# Mutating a nanobody against a Nudix hydrolase domain protein

The starting design is a 117-residue nanobody that rests all three of its binding loops (CDRs) on a Nudix hydrolase domain-containing protein from Actinomycetes. All structures and binding effects here come from computation rather than experiment.

Starting nanobody: QLQLVESGGGLVQAGGSMRLSCAASGFTRITYVGWHRQAPGKQRELVAKIFLEFANYDDSVKGRFTISRDNTKNTVYLQMNSLKVEDTAVYYCAARNIFGPNRPTYWGQGTQVTVSS

Target: MTGRTRPGPRAADARPAAVLILFGDGPDGPDVLLLERAAELRSHASQPAFPGGAADATDADRAATALREAAEEVGLDPAGVEVLAVASPLYLQASHYLVTPVLAWWHTPCAVAPVDLAETSFVSRVPLAELADPVNRVMLRYAQGGLLSPAFQVHGMLVWGFTAGILDILLRLGGWERPWNHTAVVDYPPNAPRDERHHR

Predicted complex (target, then binder):
């Protein structure tokens, strides 16, 4: 899978989506907003993510999609947000989404919290310094036979997959990345300890 | 203090090309830079911006202008191709340090670009 065109579901058929990468200046310095999807008993383990979701026919553009989904998920007031950049869409083969990353600045923060606890279990402003801290960076082996990929252990979350990939790239592009140990491996599952989720 | 100095403006014929430079001096890393222009009698307008490595353009210049940065020189460029008379304006760079103790917008003095028919 080295970038050659393949038969099967085409990217032209992919559902459009957007995620909001919201930078702010919180009480612990520069931060980014993450949420964690609620785990259903019959579904898969919760996964930390940026706010976001599928495009709606009423969205004027992908920035509008990202802001609407953030308002719906965590009560974000879009009036306090300035869009800094809209990145090129990324194709997520497993979900067949074409995801547009929307990078934004939270110039007027508001209170945010899960709007529906059945869908979102946790919302956190995660300091960039914690994401960049080498003790919080690990390589993740997801399930049996999984490839190693960068991940973060922050705020009682294990951030992995698409979200961790974006954060990894952003730390590098922003010049915030510090040297870290690529030989420290964490197997997923199991999850972080239940009673130690008061990281800050 | 952070200072922004534009250079590269001048007179060019329609269809020609020109590159503007915005050199930043100071100790703060600049993460967010925009090029603005103000034609006579018009409001100042954003034409291109770059945040980290991500560039976005006003529709009027898309495909003709390219914004880029050189982190080793703390300099942002605006390459302007296929210039039109309508591109005649004073061009300003503006920068913000989103992640620093001082976050005001800094403006350069401007550089005149004149496109002749």
């Amino acid at each position: 899978m080295t970038g050659r065109t393949r038969p099967g579901p085409r990217a032209a058929d992919a559902r459009p989506a957007a995620v909001l990468i919201l930078f702010g200046d919180g009480p612990d310095g520069p931060d980014v907003l993450l949420l964690e999807r609620a785990a259903e008993l019959r579904s898969h383990a919760s996964q930390p993510a940026f706010p976001g979701g599928a495009a709606d026919a009423t969205d004027a553009d992908r920035a509008a999609t990202a802001l609407r989904e953030a308002a719906e998920e965590v009560g974000l007031d879009p009036a306090g947000v300035e869009v800094l950049a809209v990145a090129s869409p990324l194709y997520l083969q497993a979900s067949h989404y074409l995801v547009t990353p929307v990078l934004a600045w939270w110039h007027t923060p508001c209170a945010v919290a899960p709007v529906d606890l059945a869908e979102t279990s946790f919302v956190s402003r995660v300091p960039l310094a914690e994401l960049a801290d080498p003790v919080n960076r690990v390589m993740l082996r997801y399930a049996q036979g999984g490839l190693l990929s960068p991940a973060f252990q922050v705020h009682g979350m294990l951030v992995w997959g698409f979200t961790a990939g974006i954060l990894d790239i952003l730390l590098r592009l922003g010049g915030w990345e510090r040297p870290w140990n690529h030989t420290a491996v964490v197997d997923y599952p199991p999850n972080a300890p239940r009673d130690e989720r008061h990281h800050r | 203090q952070l200072q922004l100095v534009e250079s590269g403006g001048g007179l060019v014929q329609a269809g020609g090309s020109m590159r503007l430079s915005c050199a930043a001096s100071g100790f703060t890393r600049i993460t967010y830079v925009g090029w603005h222009r103000q034609a006579p009698g018009k409001q100042r307008e954003l034409v291109a911006k770059i945040f980290l490595e991500f560039a976005n353009y006003d529709d009027s210049v898309k495909g003709r202008f390219t914004i880029s940065r050189d982190n080793t020189k703390n300099t942002v460029y605006l390459q302007m191709n296929s210039l039109k008379v309508e591109d005649t304006a004073v061009y300003y760079c503006a920068a913000r340090n989103i992640f620093g103790p001082n976050r005001p917008t800094y403006w350069g003095q401007g550089t005149q670009v004149t496109v002749s028919s």

Residues are numbered sequentially along each chain, not by an antibody scheme. The nanobody's Y32 in CDR1, with F51 and F54 in CDR2, covers a nonpolar surface that includes target L84, L103 and L173. CDR2 also hydrogen-bonds to the backbone of a target strand, while CDR3 reaches target F23, E82, W105 and W176.

Each mutant is made from and compared with the template, meaning the best design so far.

## 1. L52E/F99L

Binder L52 in CDR2 grazes target L170, L173 and G174, while F99 in CDR3 lies against target F23, P30, L128 and W176. What happens when they become glutamate and leucine?

Predicted affinity decreases sharply, and the mutant cannot be placed reliably. A charge beside leucines or the loss of an aromatic ring could be responsible.

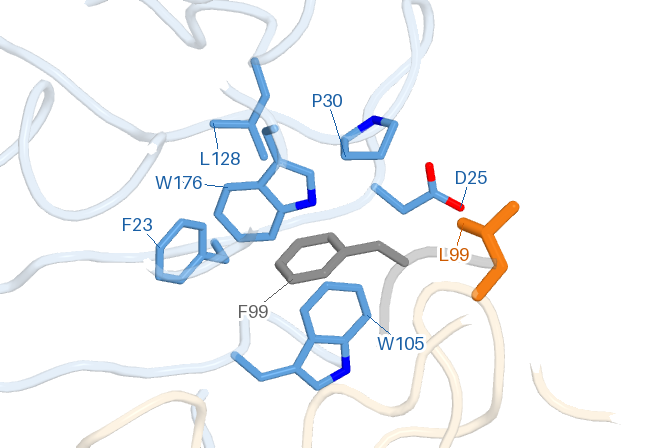
F99L overlaid on the template's pose, with the old side chain gray, the new one orange and target residues, including F23, P30 and W176, blue. These views use one predicted model apiece and draw its polar contacts as dashes; the discussion ignores those that don't recur across predictions.

## 2. F51L/N56H

Binder F51 touches target F23, L84 and L103, and binder N56 hydrogen-bonds to the backbone of target V86. How do leucine and histidine compare?

This mutant is expected to be a much weaker binder. Its position is uncertain, but the pair may disturb both nonpolar packing and backbone recognition.

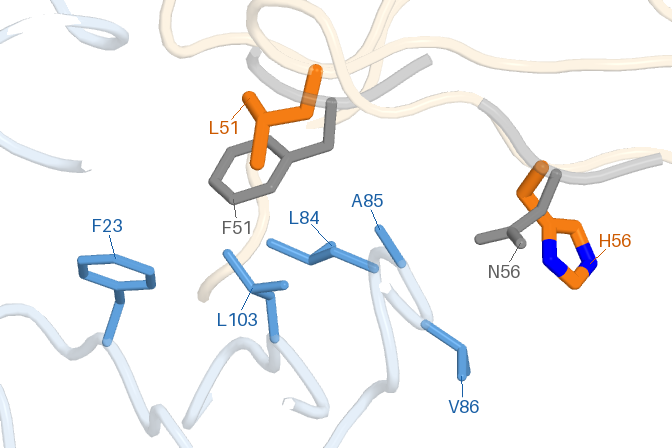
F51L/N56H overlaid on the template's pose, near target F23, L84, V86 and L103.

## 3. N56L

What if binder N56, with its hydrogen bond to target V86, alone becomes leucine?

The mutation is predicted to destabilize the complex. Leucine touches target A85 and V86, but its side chain cannot hydrogen-bond. Binder K49 also trades its bond to the target L84 backbone for packing there and a salt bridge with target E82. The backbone bonds seem worth more than their replacements.

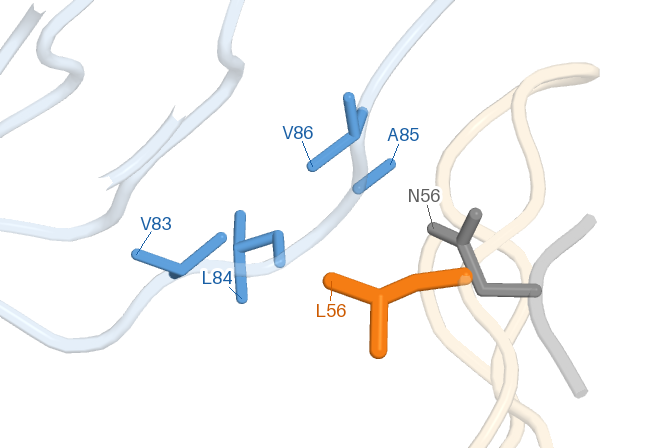
N56L beside target V83 through V86.

## 4. Y32P/N102S

Binder Y32 leans on target L84, whereas N102 in CDR3 has no lasting target contact. What do proline and serine do here?

The nanobody becomes far less likely to bind, by the model, and no dependable arrangement emerges. Proline removes the aromatic ring and restricts the backbone, which may distort CDR1.

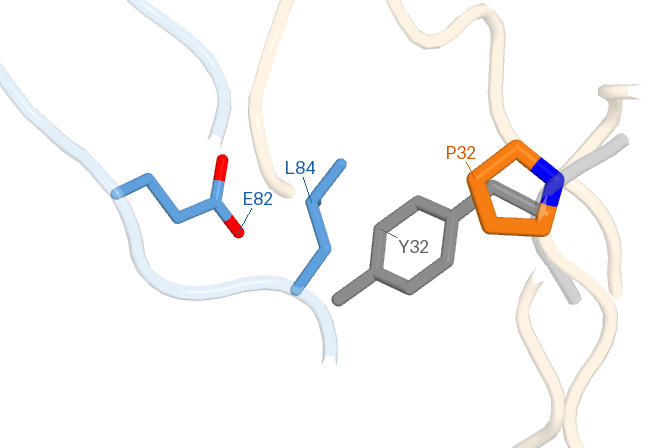
Y32P near target E82 and L84.

## 5. N102S/P104E

Neither N102 nor P104 in the binder's CDR3 touches the target consistently. What follows from serine and glutamate at these positions?

Predicted affinity increases greatly, and this mutant becomes the template. Neither new residue makes steady contact, and a new touch between binder N56 and target A85 hardly explains the gain. A change in loop flexibility is possible, though neither mutation can be credited alone. Serine's presence here suggests that Y32P was the problem in mutant 4.

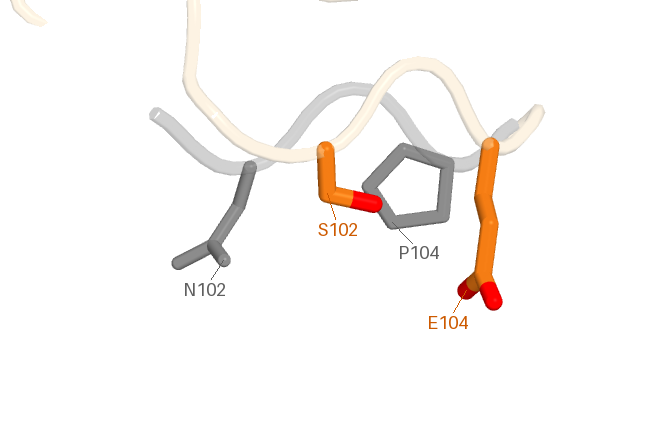
N102S/P104E, with no target residue close enough to draw.

## 6. E53W

Binder E53 in CDR2 rests against L173 on a target helix. How does tryptophan fare in its place?

It is expected to reduce affinity severely, and the binding geometry is left unresolved. The bulky ring may not fit, even though a neighboring leucine suits it chemically.

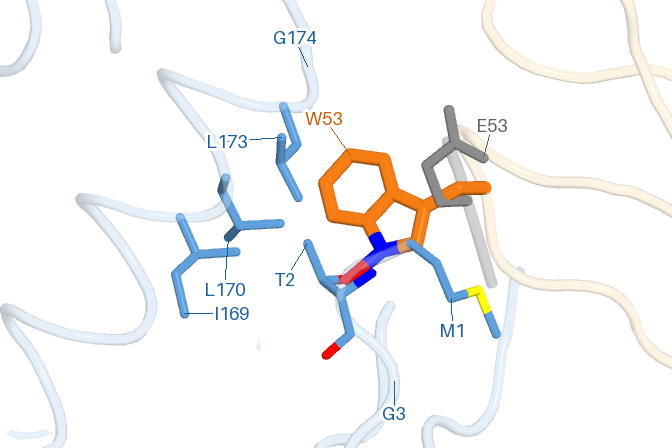
E53W with target residues including I169, L170, L173 and G174.

## 7. K49Y

Binder K49 in CDR2 hydrogen-bonds to the backbone of target V83 and L84. What is the effect of tyrosine?

A much weaker binder is expected, with no trustworthy placement. Lysine's flexible chain and terminal amine probably reach backbone carbonyls in a way that a rigid ring cannot.

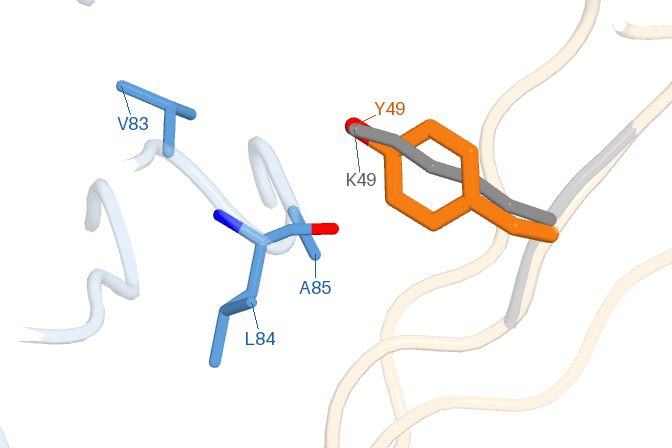
K49Y overlaid on the template's pose, beside target V83, L84 and A85.

## 8. F99W

In this template, binder F99 contacts target F23, P30 and W176. What does a larger aromatic side chain bring?

Predicted affinity decreases. Tryptophan keeps those partners and adds target W105, so the contacts alone do not explain the loss. The site may simply match phenylalanine's shape better.

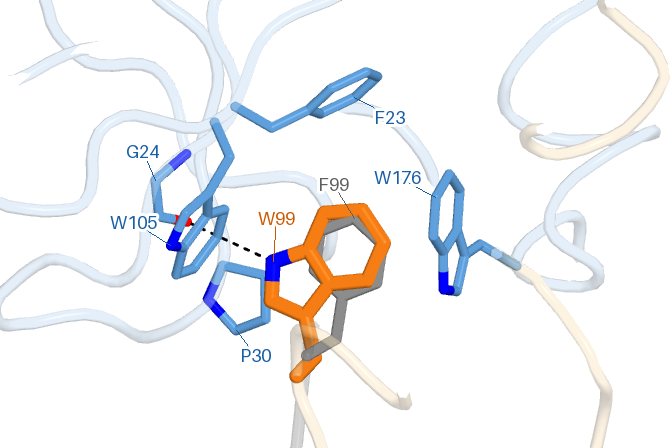
F99W among target F23, P30, W105 and W176.

## 9. R96K

Binder R96 in CDR3 forms a salt bridge with target E82. Does switching to lysine matter?

Predicted affinity is essentially unchanged, and the template keeps arginine. Lysine makes the same bridge, suggesting that either positive group serves.

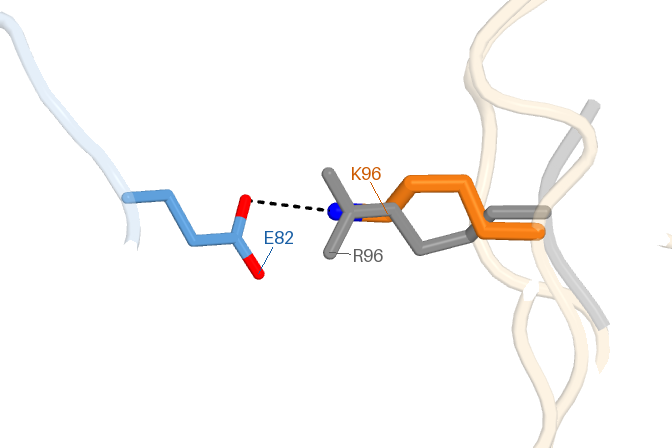
R96K beside target E82.

## 10. I30T

Binder I30 in CDR1 has no persistent partner on the target. What happens with the smaller, more polar threonine?

The mutation is expected to enhance affinity substantially, and it joins the template. T30 settles against target G174 and W176, while binder F54 loses touch with target L170. Threonine's size and hydroxyl may let it sit closer to the end of the target helix.

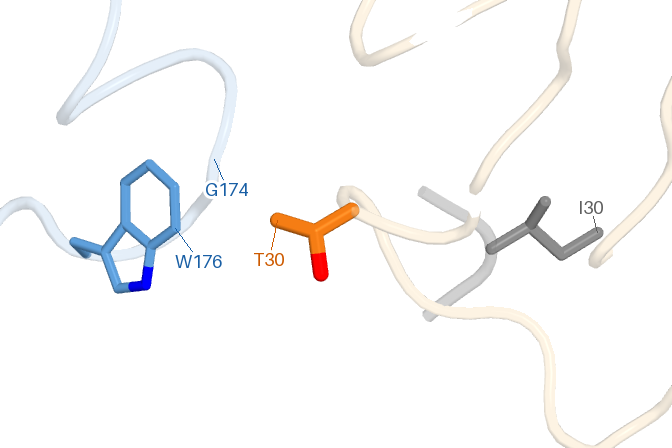
I30T near target G174 and W176, with the previous binder overlaid on the new pose.

## 11. K49W/F54Y

Binder K49 bonds to the target backbone at V83 and L84, and binder F54 covers target A87, L103 and L173. How do tryptophan and tyrosine perform?

Together they are predicted to destabilize the complex greatly. W49 keeps the bond to L84 but loses V83, while Y54 gains target A85 and leaves L173. Either a poorer hold on the strand or lost helix packing could account for this.

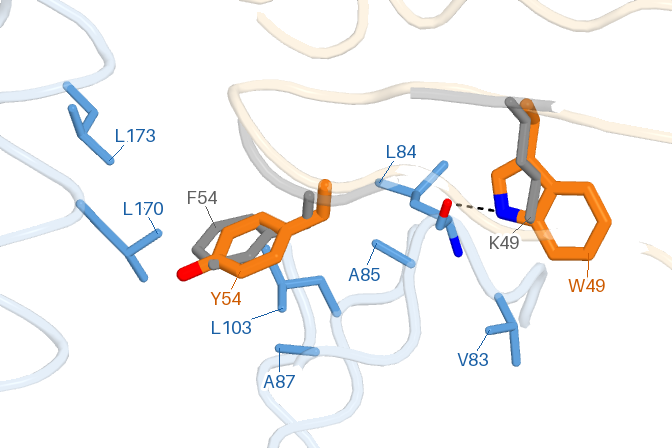
K49W/F54Y with target residues including V83, L84, A87 and L173.

## 12. I98F

Binder I98 in CDR3 sits against target L84 and W105. What does phenylalanine change?

The mutant is about as likely to bind, by the model, so isoleucine stays. The ring keeps the same partners, although binder L52 loses contact with target L173. Position 98 appears to accept either nonpolar shape.

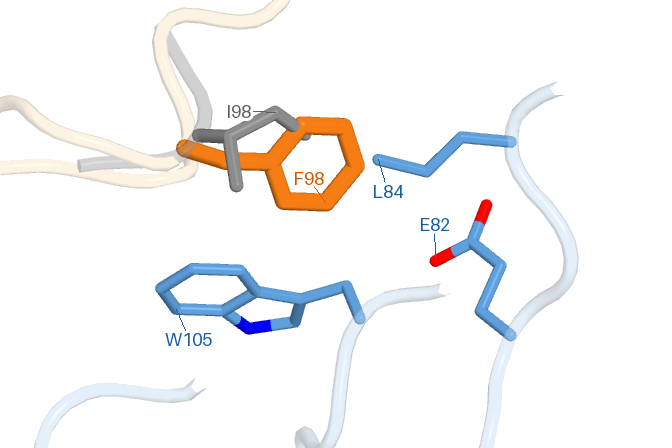
I98F near target E82, L84 and W105.

## 13. Y32L/N56S

Binder Y32 touches target L84, while binder N56 lies along target A85 and V86, hydrogen-bonding to the latter. What comes of leucine and serine?

The pair is expected to reduce affinity. L32 only brushes target E82 and L84, and S56 makes no steady contact. Binder T30 also loses target G174, and binder K49 its bond to L84. Both replacements may be too short to engage the strand well.

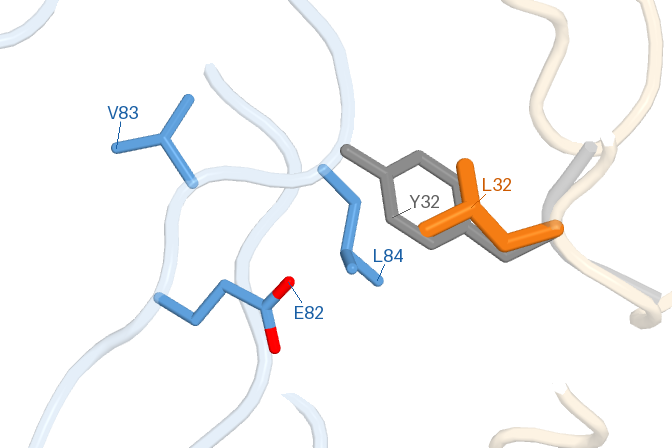
Y32L beside target E82, V83 and L84.

## 14. T30V/F99S

Binder T30 meets target G174 and W176, and binder F99 now nestles among target F23, P30, W105 and W176. What if they become valine and serine?

Predicted affinity decreases steeply. V30 has no stable partner, and S99 merely skims P30 and W176. Binder K49 again loses its bond to target L84, and new packing elsewhere, such as binder I98 on target F23, apparently cannot compensate. Losing the ring is a plausible cause, but valine may contribute.

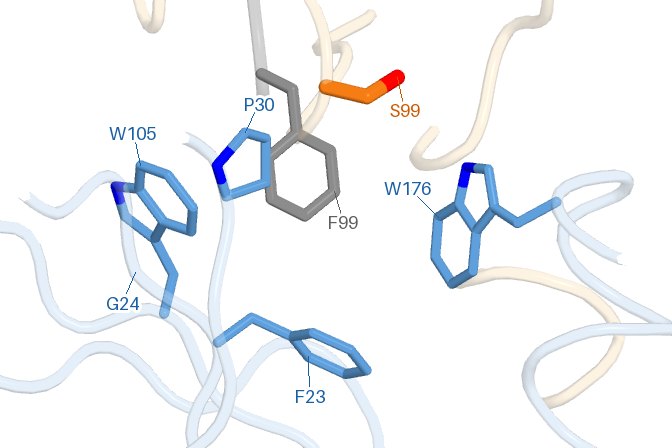
F99S among target F23, P30, W105 and W176.

## 15. F51N/R96L

Binder F51 covers target F23, L84 and L103, while binder R96 pairs with target E82. How does the complex respond to asparagine and leucine?

Binding becomes far less likely, by the model. The nanobody sits differently, with N51 touching L84 and hydrogen-bonding to target E82 and the V83 backbone, and L96 disengaged. These polar contacts seem a poor exchange for aromatic packing and a salt bridge.

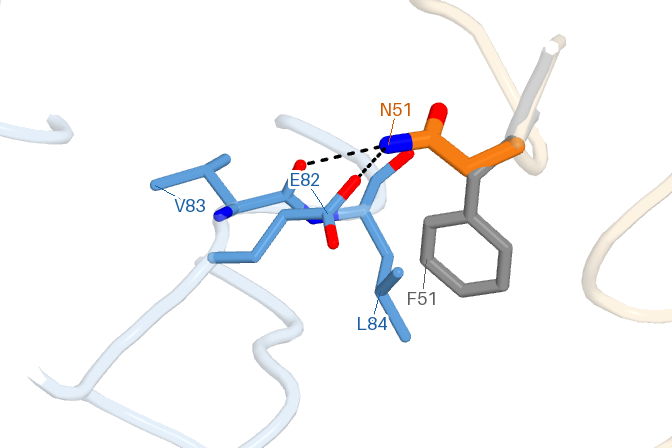
F51N near target E82, V83 and L84, with the previous binder overlaid on the new pose.

## 16. F51M/F54Y

Binder F51 and F54 share target L103, the first also reaching F23 and L84, the second A87 and L173. What do methionine and tyrosine offer?

This is expected to be a weaker binder. The nanobody shifts: M51 exchanges target F23 for A85, and Y54 lies along target V86, A87 and S88. Among other rearrangements, binder T30 trades target W176 for L173, and binder K49 loses its bond to L84. The phenylalanines probably suit this nonpolar patch better, though their contributions cannot be separated.

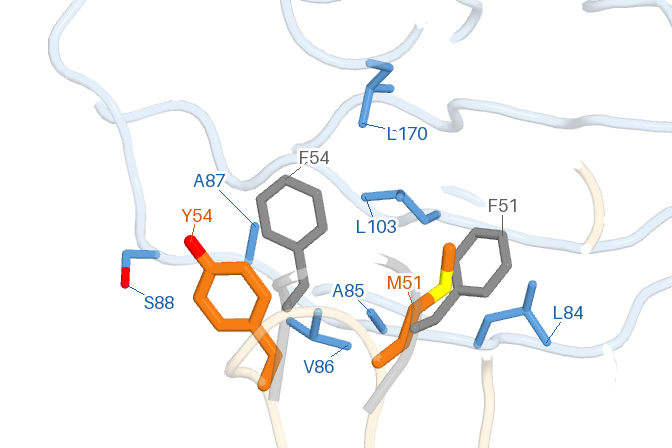
F51M/F54Y with target residues including L84, A87, S88 and L103.

## 17. R96K

Binder R96 still pairs with target E82. How does lysine behave now that the template carries T30?

Predicted affinity stays about level, and arginine is retained. Lysine preserves the salt bridge and also touches target W105, so charge again seems to be what counts.

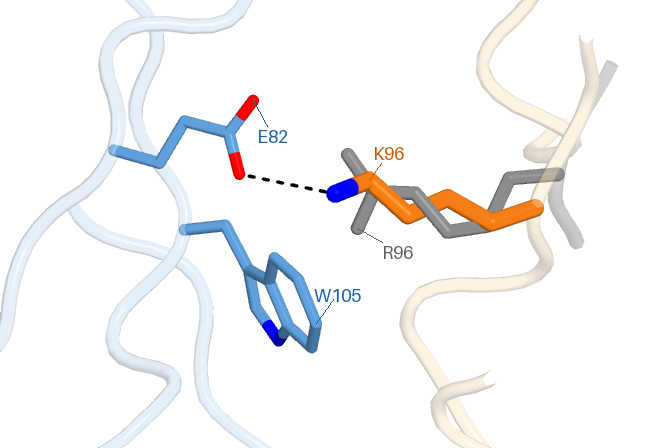
R96K with target E82 and W105.

## 18. F99I/R103I

Binder F99 contacts target F23, P30, W105 and W176. In the same loop, R103 rests on W105 and forms a salt bridge with target D25. What results from isoleucine at both positions?

The mutations are predicted to destabilize the complex strongly. I99 loses W105, while I103 keeps it but cannot pair with D25. The missing ring, the missing charge or both may be to blame.

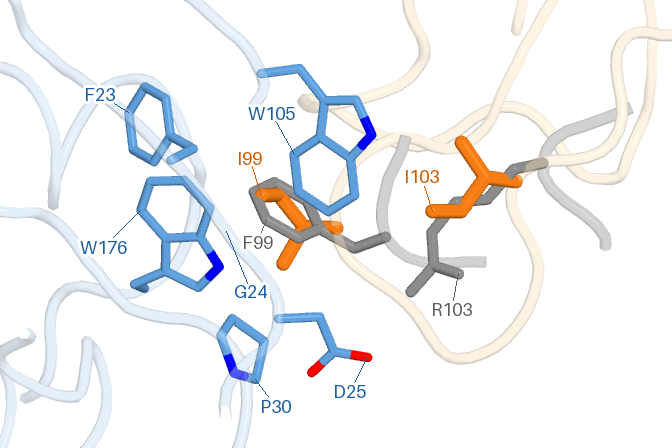
F99I/R103I among target F23, D25, P30, W105 and W176.

## What this target wants from a binder

The best design is mutant 10, which carries I30T/N102S/P104E and is expected to be a much stronger binder than the starting nanobody.

Final nanobody: QLQLVESGGGLVQAGGSMRLSCAASGFTRTTYVGWHRQAPGKQRELVAKIFLEFANYDDSVKGRFTISRDNTKNTVYLQMNSLKVEDTAVYYCAARNIFGPSRETYWGQGTQVTVSS

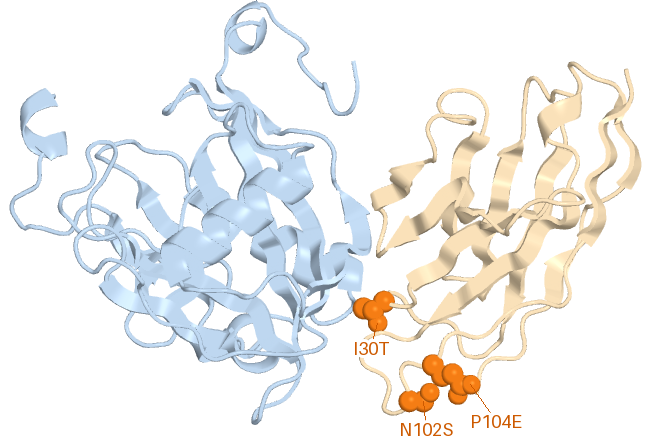
The final complex, with the target pale blue, the binder pale orange and the side chains changed by I30T/N102S/P104E as orange spheres.

The predictions favor aromatic rings over the target's nonpolar surface: binder Y32 on L84, F51 and F54 around L103, and F99 among F23, P30, W105 and W176. Binder position 98 takes isoleucine or phenylalanine.

They also favor specific polar partners. Binder K49 and N56 hold the target backbone between V83 and V86, arginine or lysine at 96 meets target E82, and binder R103 meets target D25. The predicted gains come from a small threonine at binder position 30, beside target G174 and W176, and from the binder's S102/E104 pair, which makes no steady contact.

By the model, it is best to avoid aromatics at binder position 49, tryptophan at 53 or 99, and leucine at 56. Replacing the interface rings with smaller side chains, adding a hydroxyl at 54 or removing a salt bridge also looks unfavorable, although that evidence comes only from paired mutations.